# Antibody Fv design against a Smr/MutS family protein

The target is a Smr/MutS family protein from Eubacteriales, possibly a single domain of it. Its site consists of the C-terminal tail of the sequence shown, with neighboring loops and part of a strand.

Target sequence: MELDLHGKNLFQARTAVMSALARATAADYRLRIIHGHKQGSAIRDMVRSEFKNHPRVIRMESSPNPGQTIFVLREYA

Starting Fv: VH: EVQLLESGGGLVQPGGSLRLSCAASGLTVRNYGMTWVRQAPGKGLEWVSGIAPGSSRTYYADSVKGRFTISRDNSKNTLYLQMNSLRAEDTAVYYCAKVPHPDDLRSYWGQGTLVTVSS VL: DIQMTQSPSSLSASVGDRVTITCRSSQGVNDALAWYQQKPEKAPQSLIYAADKLESGVPSRFSGSGSGTDFTLTISNLQPEDFATYYCQQDLKIPFTFGGGTKVEIK

A model of the two together, with the target as the first chain:
Amino acid sequence: MELDLHGKNLFQARTAVMSALARATAADYRLRIIHGHKQGSAIRDMVRSEFKNHPRVIRMESSPNPGQTIFVLREYA
Amino acid sequence: EVQLLESGGGLVQPGGSLRLSCAASGLTVRNYGMTWVRQAPGKGLEWVSGIAPGSSRTYYADSVKGRFTISRDNSKNTLYLQMNSLRAEDTAVYYCAKVPHPDDLRSYWGQGTLVTVSS
Amino acid sequence: DIQMTQSPSSLSASVGDRVTITCRSSQGVNDALAWYQQKPEKAPQSLIYAADKLESGVPSRFSGSGSGTDFTLTISNLQPEDFATYYCQQDLKIPFTFGGGTKVEIK
């Protein structure tokens, strides 16, 4: 599952992440959040701080791309 | 048709070692999470160990951590469980299984191989 | 670890009955919940995956329901071949723990 947050403000981005987590199914093992850095780090910081303890997020994984954050929703093995 | 076939079980003394094998056909073991599950005589099912798709990332139940090692040989399409320092409580039928994956949420099980740890 | 509590541990039923088996997780597991049937001296067989999806070849008298923490396996019109032990398993988070099992016996 991918979620592109480009062009959203903080409120819109938060709402979109909440909605994506609510829609995730058994087939959704990862949520890849594309937030970029064109608008500073505000969206990235919100995503990483506000959702790290969300019930559907097992952990966050590192991405080589600093414009992305990965939520682990289900473990492979 | 997916088939998983375990082998390598037998009678072993406490402190001994065994290596279990799970030969797969109809699926490529590298592409899926693979696990070992055991069932002691007259008891329920216990997850023992898992190995993630594509990577060498491995996981173990606390009861076997440090004694058992899961691995796979992609060229032979085979999963392994190396069991060291065996104890009487390790006596069980051992099953290999393919666990759910985004491309296929179904699981597949082998028929099991019996391991008996007794003096 | 996520604890899976299955009830009842056993039940007796007659052919034609409707039986219900419950499974409760200590934490939310979304719909990452499987049901298995095991006959004596046989490997477990997958019945239900993703809480409510029937495995290929499983009769429609089997159904799964629930999400989050409370799950149910229902067998309508129980048949002689359905007398077996049933297990639930969560497959969201390692370790992928099992319920204690429910033995369904002929009355």

The tail runs from Leu73 to Ala77, flanked by Ala26, Ala27, Tyr29, Arg56, Ile58 and Arg59. Binder residues are marked VH or VL, unmarked residues belong to the target, and numbering is sequential along each chain. All structures and substitution effects are computed predictions, not measurements. Each trial is compared with the parent sequence, the best design up to that point.

## Trial 1: VH P53Y

Tyrosine replaces VH Pro53, which rests against Tyr76 from CDR-H2. The substitution is predicted to destabilize the complex severely. No reliable binding mode emerges, perhaps because the space beside Tyr76 suits only a compact ring.

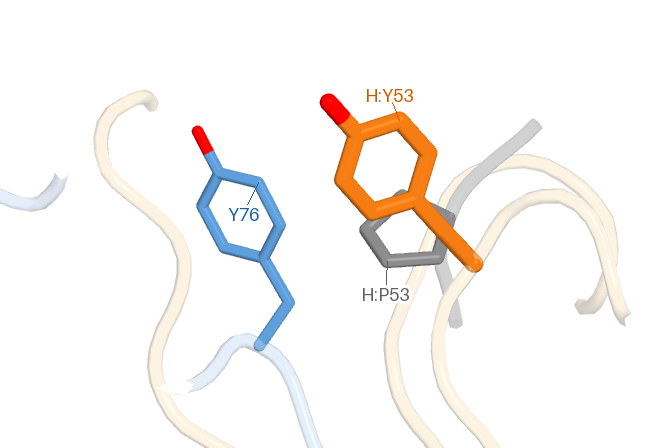
VH P53Y near Tyr76, with the old side chain in gray, the new one in orange and the target in blue. In every panel, a dashed line is a polar contact in that particular model; a bond that most other predictions lack is treated as absent in the text.

## Trial 2: VH P100Q

VH Pro100 in CDR-H3, whose backbone hydrogen-bonds to Tyr29, becomes glutamine. Predicted affinity is far lower. The Fv cannot be placed with confidence. Glutamine also has a backbone carbonyl, so what is missing may be proline's restraint on the loop.

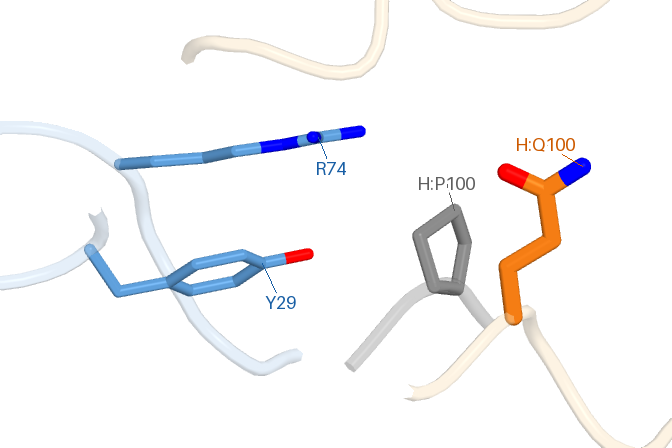
VH P100Q laid onto the parent pose, with Tyr29 and Arg74.

## Trial 3: VH P100L

Leucine takes the place of the same proline, a backbone partner of Tyr29. The variant ranks far worse. Its pose is uncertain, and since neither a polar nor a hydrophobic replacement serves, loop geometry is the likelier requirement.

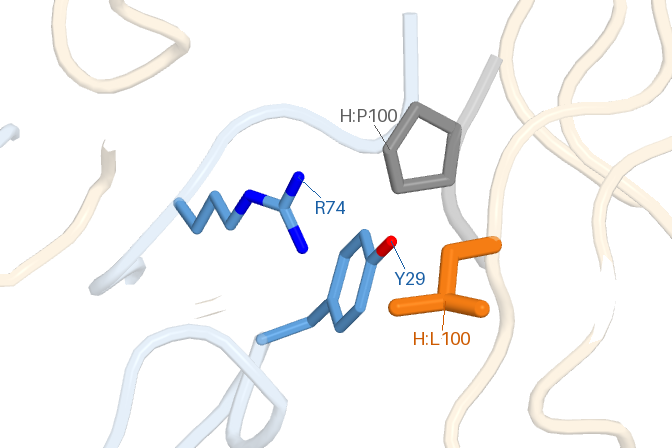
VH P100L beside Tyr29 and Arg74.

## Trial 4: VH G33W and VL N30D/D91W

Tryptophans replace VH Gly33, which grazes Tyr76 and Ala77, and VL Asp91, which holds Arg74 by a salt bridge and a backbone hydrogen bond. VL Asn30, just reaching Arg56, becomes aspartate. The combination is computed to be highly unfavorable. It yields no dependable pose. Removing the charge partner of Arg74 and crowding the tail are both plausible causes, but they cannot be separated.

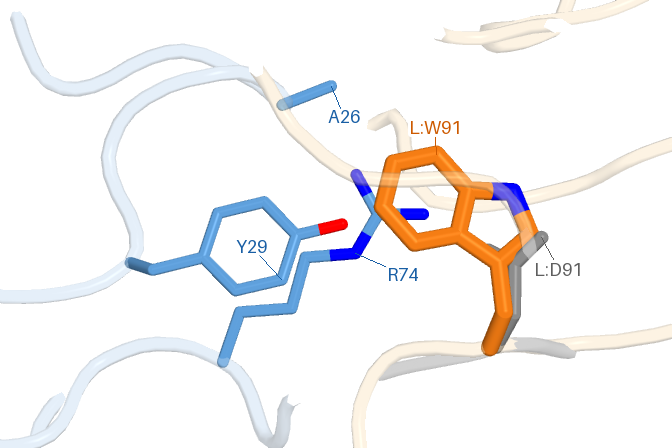
VL D91W laid onto the parent pose, with Ala26, Tyr29 and Arg74.

## Trial 5: VL N30Q

Glutamine lengthens VL Asn30, a CDR-L1 residue in marginal contact with Arg56. This is predicted to impair binding greatly. The arrangement of the complex becomes uncertain, an effect that the slight original contact does not explain.

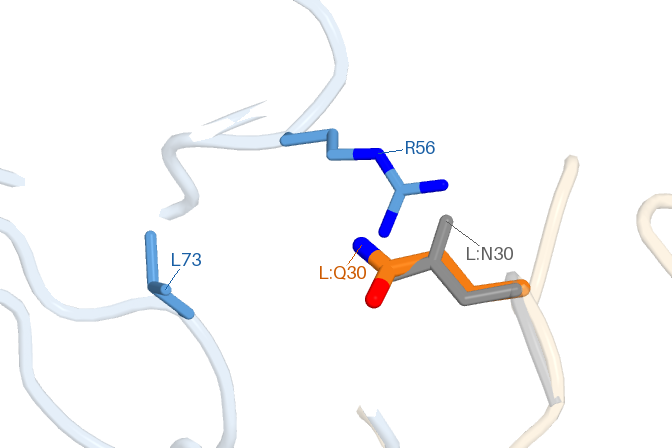
VL N30Q near Arg56 and Leu73.

## Trial 6: VL I94Y

VL Ile94 in CDR-L3 lies against Glu75 and Ala77 and makes a backbone hydrogen bond to Glu75. With tyrosine here, predicted affinity is much lower. New contacts cannot be assigned, but the aromatic ring may be too large to sit beside the tail.

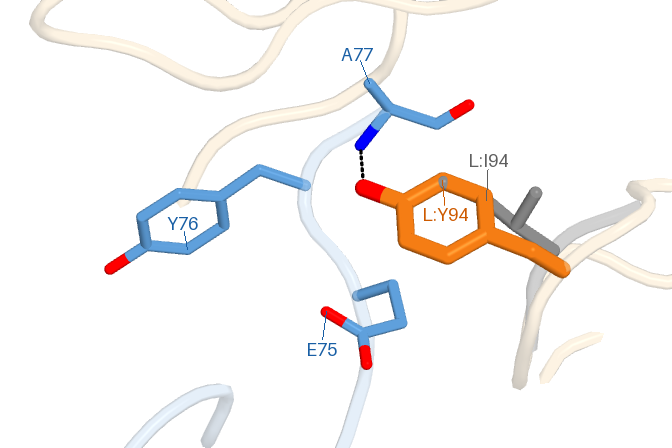
VL I94Y with Glu75, Tyr76 and Ala77.

## Trial 7: VL D91E

Glutamate extends VL Asp91, the CDR-L3 partner of Arg74, by one methylene. The variant ranks worse. The salt bridge and backbone hydrogen bond to Arg74 persist, while VL Ile94 loses its hydrogen bond to Glu75. Charge alone appears insufficient: the longer side chain may shift the loop against the tail.

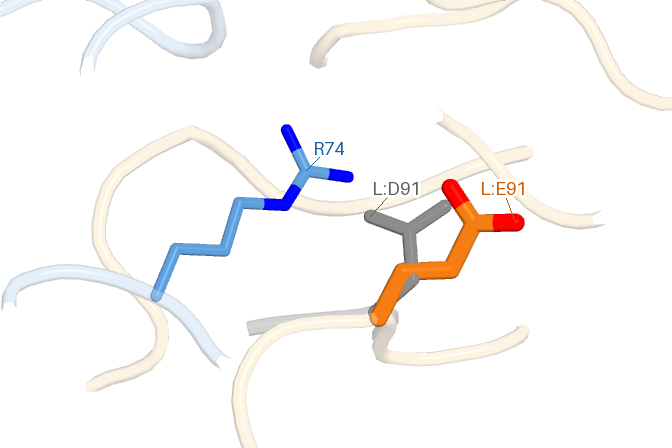
VL D91E beside Arg74.

## Trial 8: VL F96N

Asparagine replaces VL Phe96, whose ring in CDR-L3 supports Glu75, Tyr76 and Ala77. The change is predicted to destabilize the complex strongly. No convincing pose remains, probably because a small amide cannot supply that broad nonpolar surface.

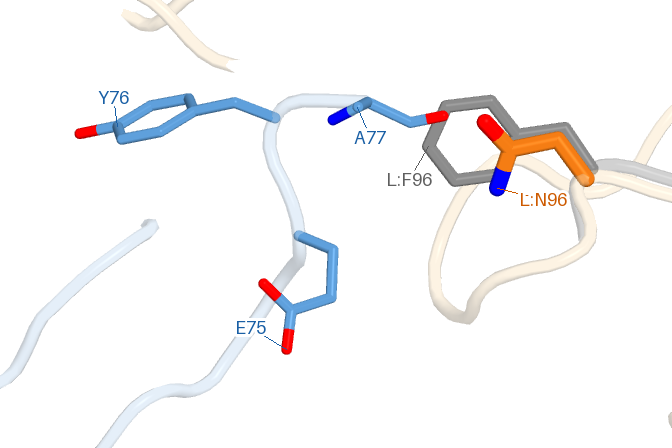
VL F96N with Glu75, Tyr76 and Ala77.

## Trial 9: VL F96L

VL Phe96, lying along the same tail residues, becomes leucine. This is computed to be very unfavorable. The binding mode is unresolved. Hydrophobicity alone seems inadequate, suggesting that the ring's size and flatness matter.

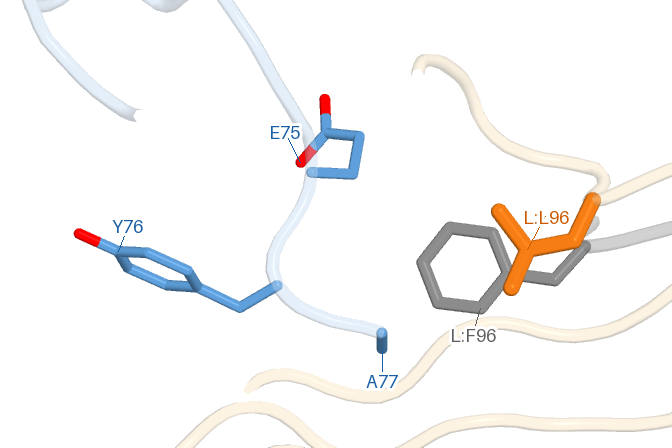
VL F96L with Glu75, Tyr76 and Ala77.

## Trial 10: VH I51L and VL L92P/K93R

VH Ile51, which brushes Ala77, becomes leucine. Proline replaces VL Leu92, which contacts Arg74 and shares a main-chain hydrogen bond with Glu75, and arginine replaces VL Lys93 against Ile58. Predicted affinity is essentially unchanged, and the parent sequence stays.

The new residues keep their predecessors' contacts. Elsewhere, VH His101 leaves Tyr76, and VL Asp91 and VL Ile94 lose their backbone hydrogen bonds to the tail. Those interactions may be dispensable, or their loss may be offset.

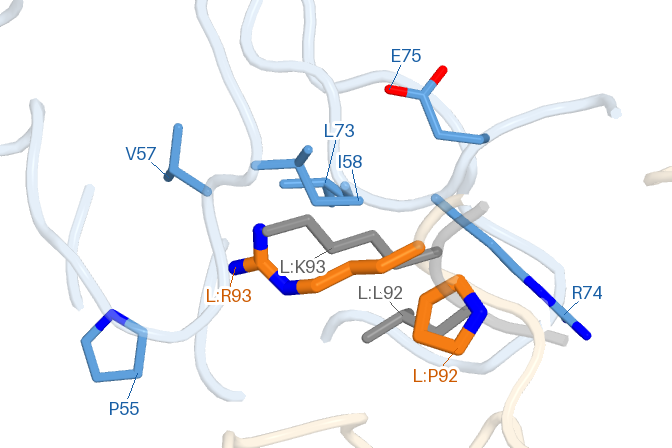
VL L92P/K93R among target residues including Ile58, Arg74 and Glu75.

## Trial 11: VH G50T

Threonine adds a side chain at VH Gly50 in CDR-H2, just within reach of Ala77. The substitution is predicted to impair binding. Threonine itself hardly engages Ala77, but VH Ala52 now meets Ala77 and VH Leu105 meets Tyr29, while VL Ile94 loses its packing against Glu75 and VL Phe96 against Ala77. The added bulk may nudge the tail away from CDR-L3.

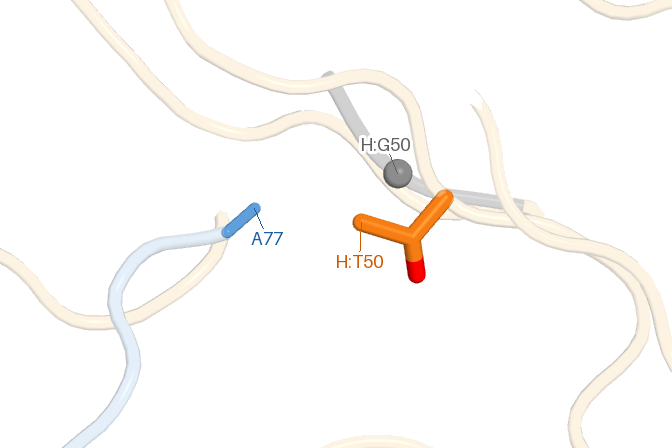
VH G50T beside Ala77.

## Trial 12: VH L105K

Lysine replaces VH Leu105, the CDR-H3 residue covering Ala26 and Ala27. The design ranks far worse. It has no trustworthy pose, plausibly because alanine methyl groups offer nothing to compensate for burying a charge.

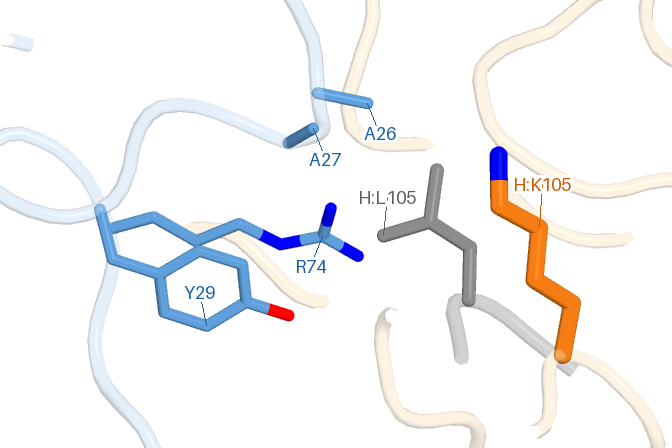
VH L105K laid onto the parent pose, with Ala26, Ala27, Tyr29 and Arg74.

## Trial 13: VL I94P

Proline replaces VL Ile94, which touches Glu75 and Ala77 and hydrogen-bonds to Glu75 through its backbone. The substitution is predicted to stabilize the complex and joins the parent sequence.

Proline keeps the packing but, having no amide hydrogen, gives up the hydrogen bond. VL Lys93 gains contact with Glu75 as VL Phe96 loses it. A compact ring that stiffens CDR-L3 may be worth more than the lost bond.

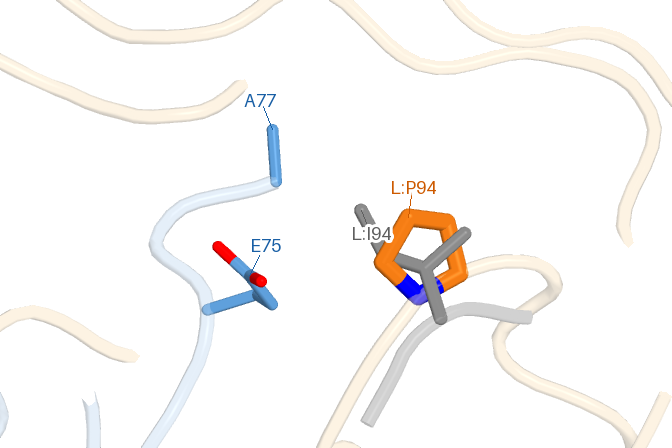
VL I94P with Glu75 and Ala77.

## Trial 14: VH G33D/P53I and VL F96L

Aspartate replaces VH Gly33 at the fringe of Tyr76 and Ala77, isoleucine replaces VH Pro53 against Tyr76, and leucine replaces VL Phe96, now resting on Ala77. Predicted affinity falls sharply. The Fv has no well-defined placement. VL F96L was already damaging alone and could suffice, so the roles of the VH substitutions remain unknown.

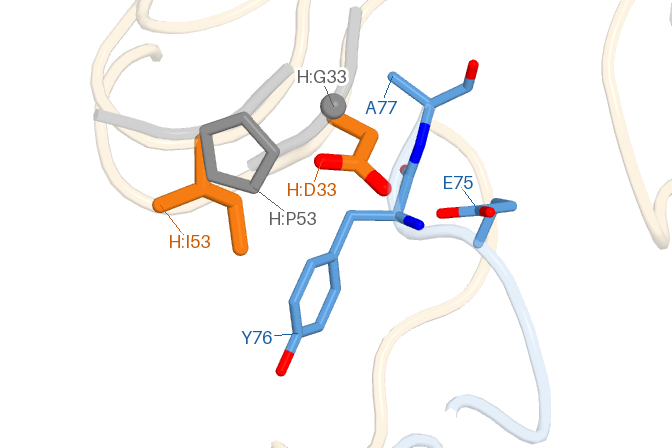
VH G33D/P53I laid onto the parent pose, with Glu75, Tyr76 and Ala77.

## Trial 15: VH N31S/G33A and VL F96Y

In CDR-H1, VH Asn31, which lacks a consistent target contact, becomes serine, and VH Gly33, skirting Tyr76 and Ala77, becomes alanine. VL Phe96, against Ala77, becomes tyrosine. Together these are computed to be strongly unfavorable. No reliable pose results. Even an extra methyl or hydroxyl may crowd the tail, though no single substitution can be blamed.

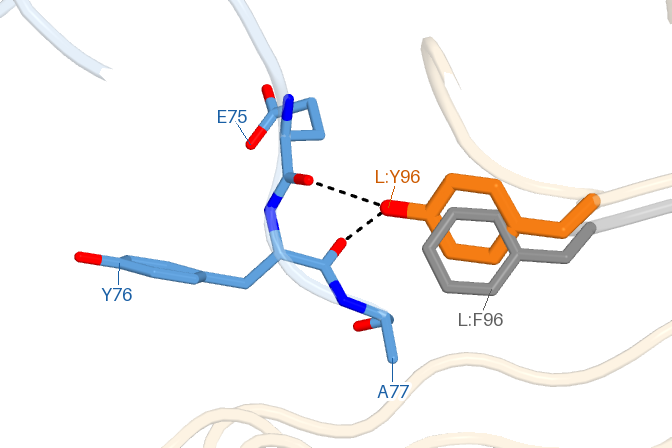
VL F96Y with Glu75, Tyr76 and Ala77.

## Trial 16: VL D31S

Serine replaces VL Asp31, which sits against Ala26 from CDR-L1. Predicted affinity is higher, and the substitution is carried forward. Serine only skims Ala26. The benefit may come from no longer stripping water from a carboxylate beside a nonpolar residue.

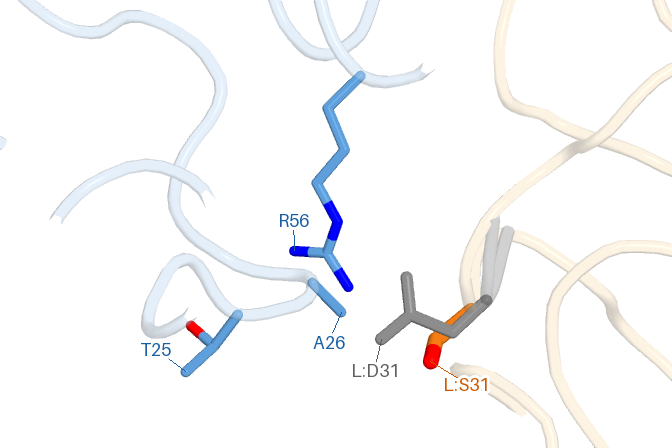
VL D31S near Thr25, Ala26 and Arg56.

## Trial 17: VH I51L/Y59K/V99A

In CDR-H2, VH Ile51, lightly touching Ala77, becomes leucine, and VH Tyr59, packed against Ala77, becomes lysine. In CDR-H3, VH Val99, which now only grazes Tyr76, becomes alanine. The set is predicted to improve binding and enters the parent sequence.

All the new side chains make only glancing contact, while VL Phe96 regains its packing against Tyr76. Reduced bulk may let the tail settle, and lysine may complement its acidic end, but the individual contributions are not isolated.

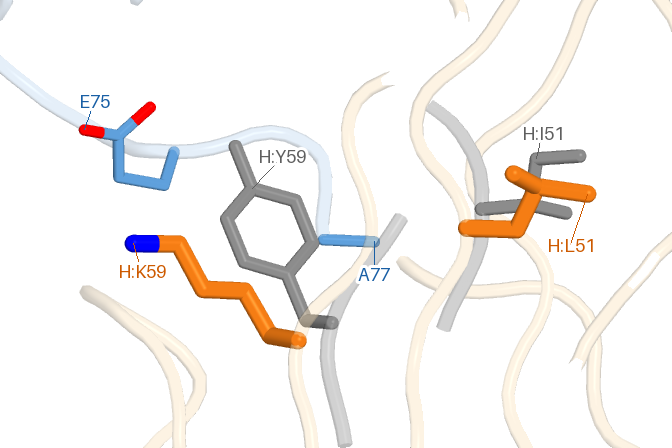
VH I51L/Y59K with Glu75 and Ala77.

## VH I51L/Y59K/V99A and VL D31S/I94P combined

The best design carries the substitutions from trials 13, 16 and 17. It ranks far better than the starting Fv, and its interface is predicted with confidence. VH Arg57 remains near the similarly charged Arg59, without its initial salt bridge to Glu61.

Final Fv: VH: EVQLLESGGGLVQPGGSLRLSCAASGLTVRNYGMTWVRQAPGKGLEWVSGLAPGSSRTKYADSVKGRFTISRDNSKNTLYLQMNSLRAEDTAVYYCAKAPHPDDLRSYWGQGTLVTVSS VL: DIQMTQSPSSLSASVGDRVTITCRSSQGVNSALAWYQQKPEKAPQSLIYAADKLESGVPSRFSGSGSGTDFTLTISNLQPEDFATYYCQQDLKPPFTFGGGTKVEIK

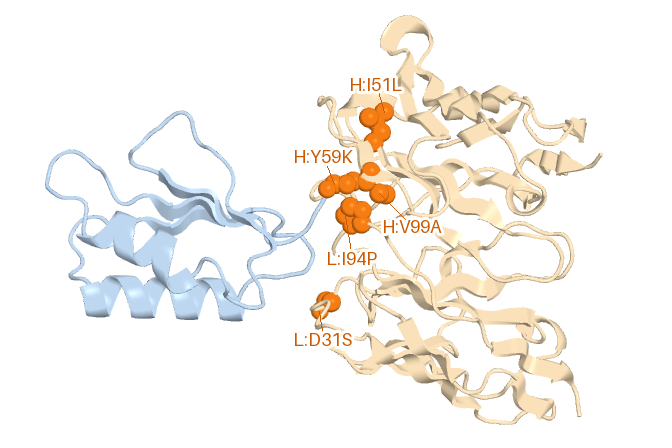
The final complex, with the target in pale blue, the binder in pale orange and side chains that differ from the start as orange spheres.

## What this target wants from a binder

The predictions favor a close fit around the tail from Arg74 to Ala77. In CDR-L3, that means the short acidic VL Asp91 for Arg74, a main-chain hydrogen bond from VL position 92 to Glu75, compact VL Pro94, and the flat ring of VL Phe96 against Tyr76 and Ala77. VL positions 92 and 93 appear more tolerant.

On the VH side, they favor VH Pro53 against Tyr76, VH Pro100 leading into the CDR-H3 stretch that contacts Tyr29 and Tyr76, and nonpolar VH Leu105 over Ala26 and Ala27. At the periphery, they prefer neutral VL Ser31, the original VL Asn30, and VH I51L/Y59K/V99A as a set.

They disfavor added bulk around the tail, charge against the alanine patch, and replacement of VH Pro53, VH Pro100 or VL Phe96. Glycine is the safer choice at VH position 50 and probably at VH position 33, although the latter is varied only alongside other substitutions.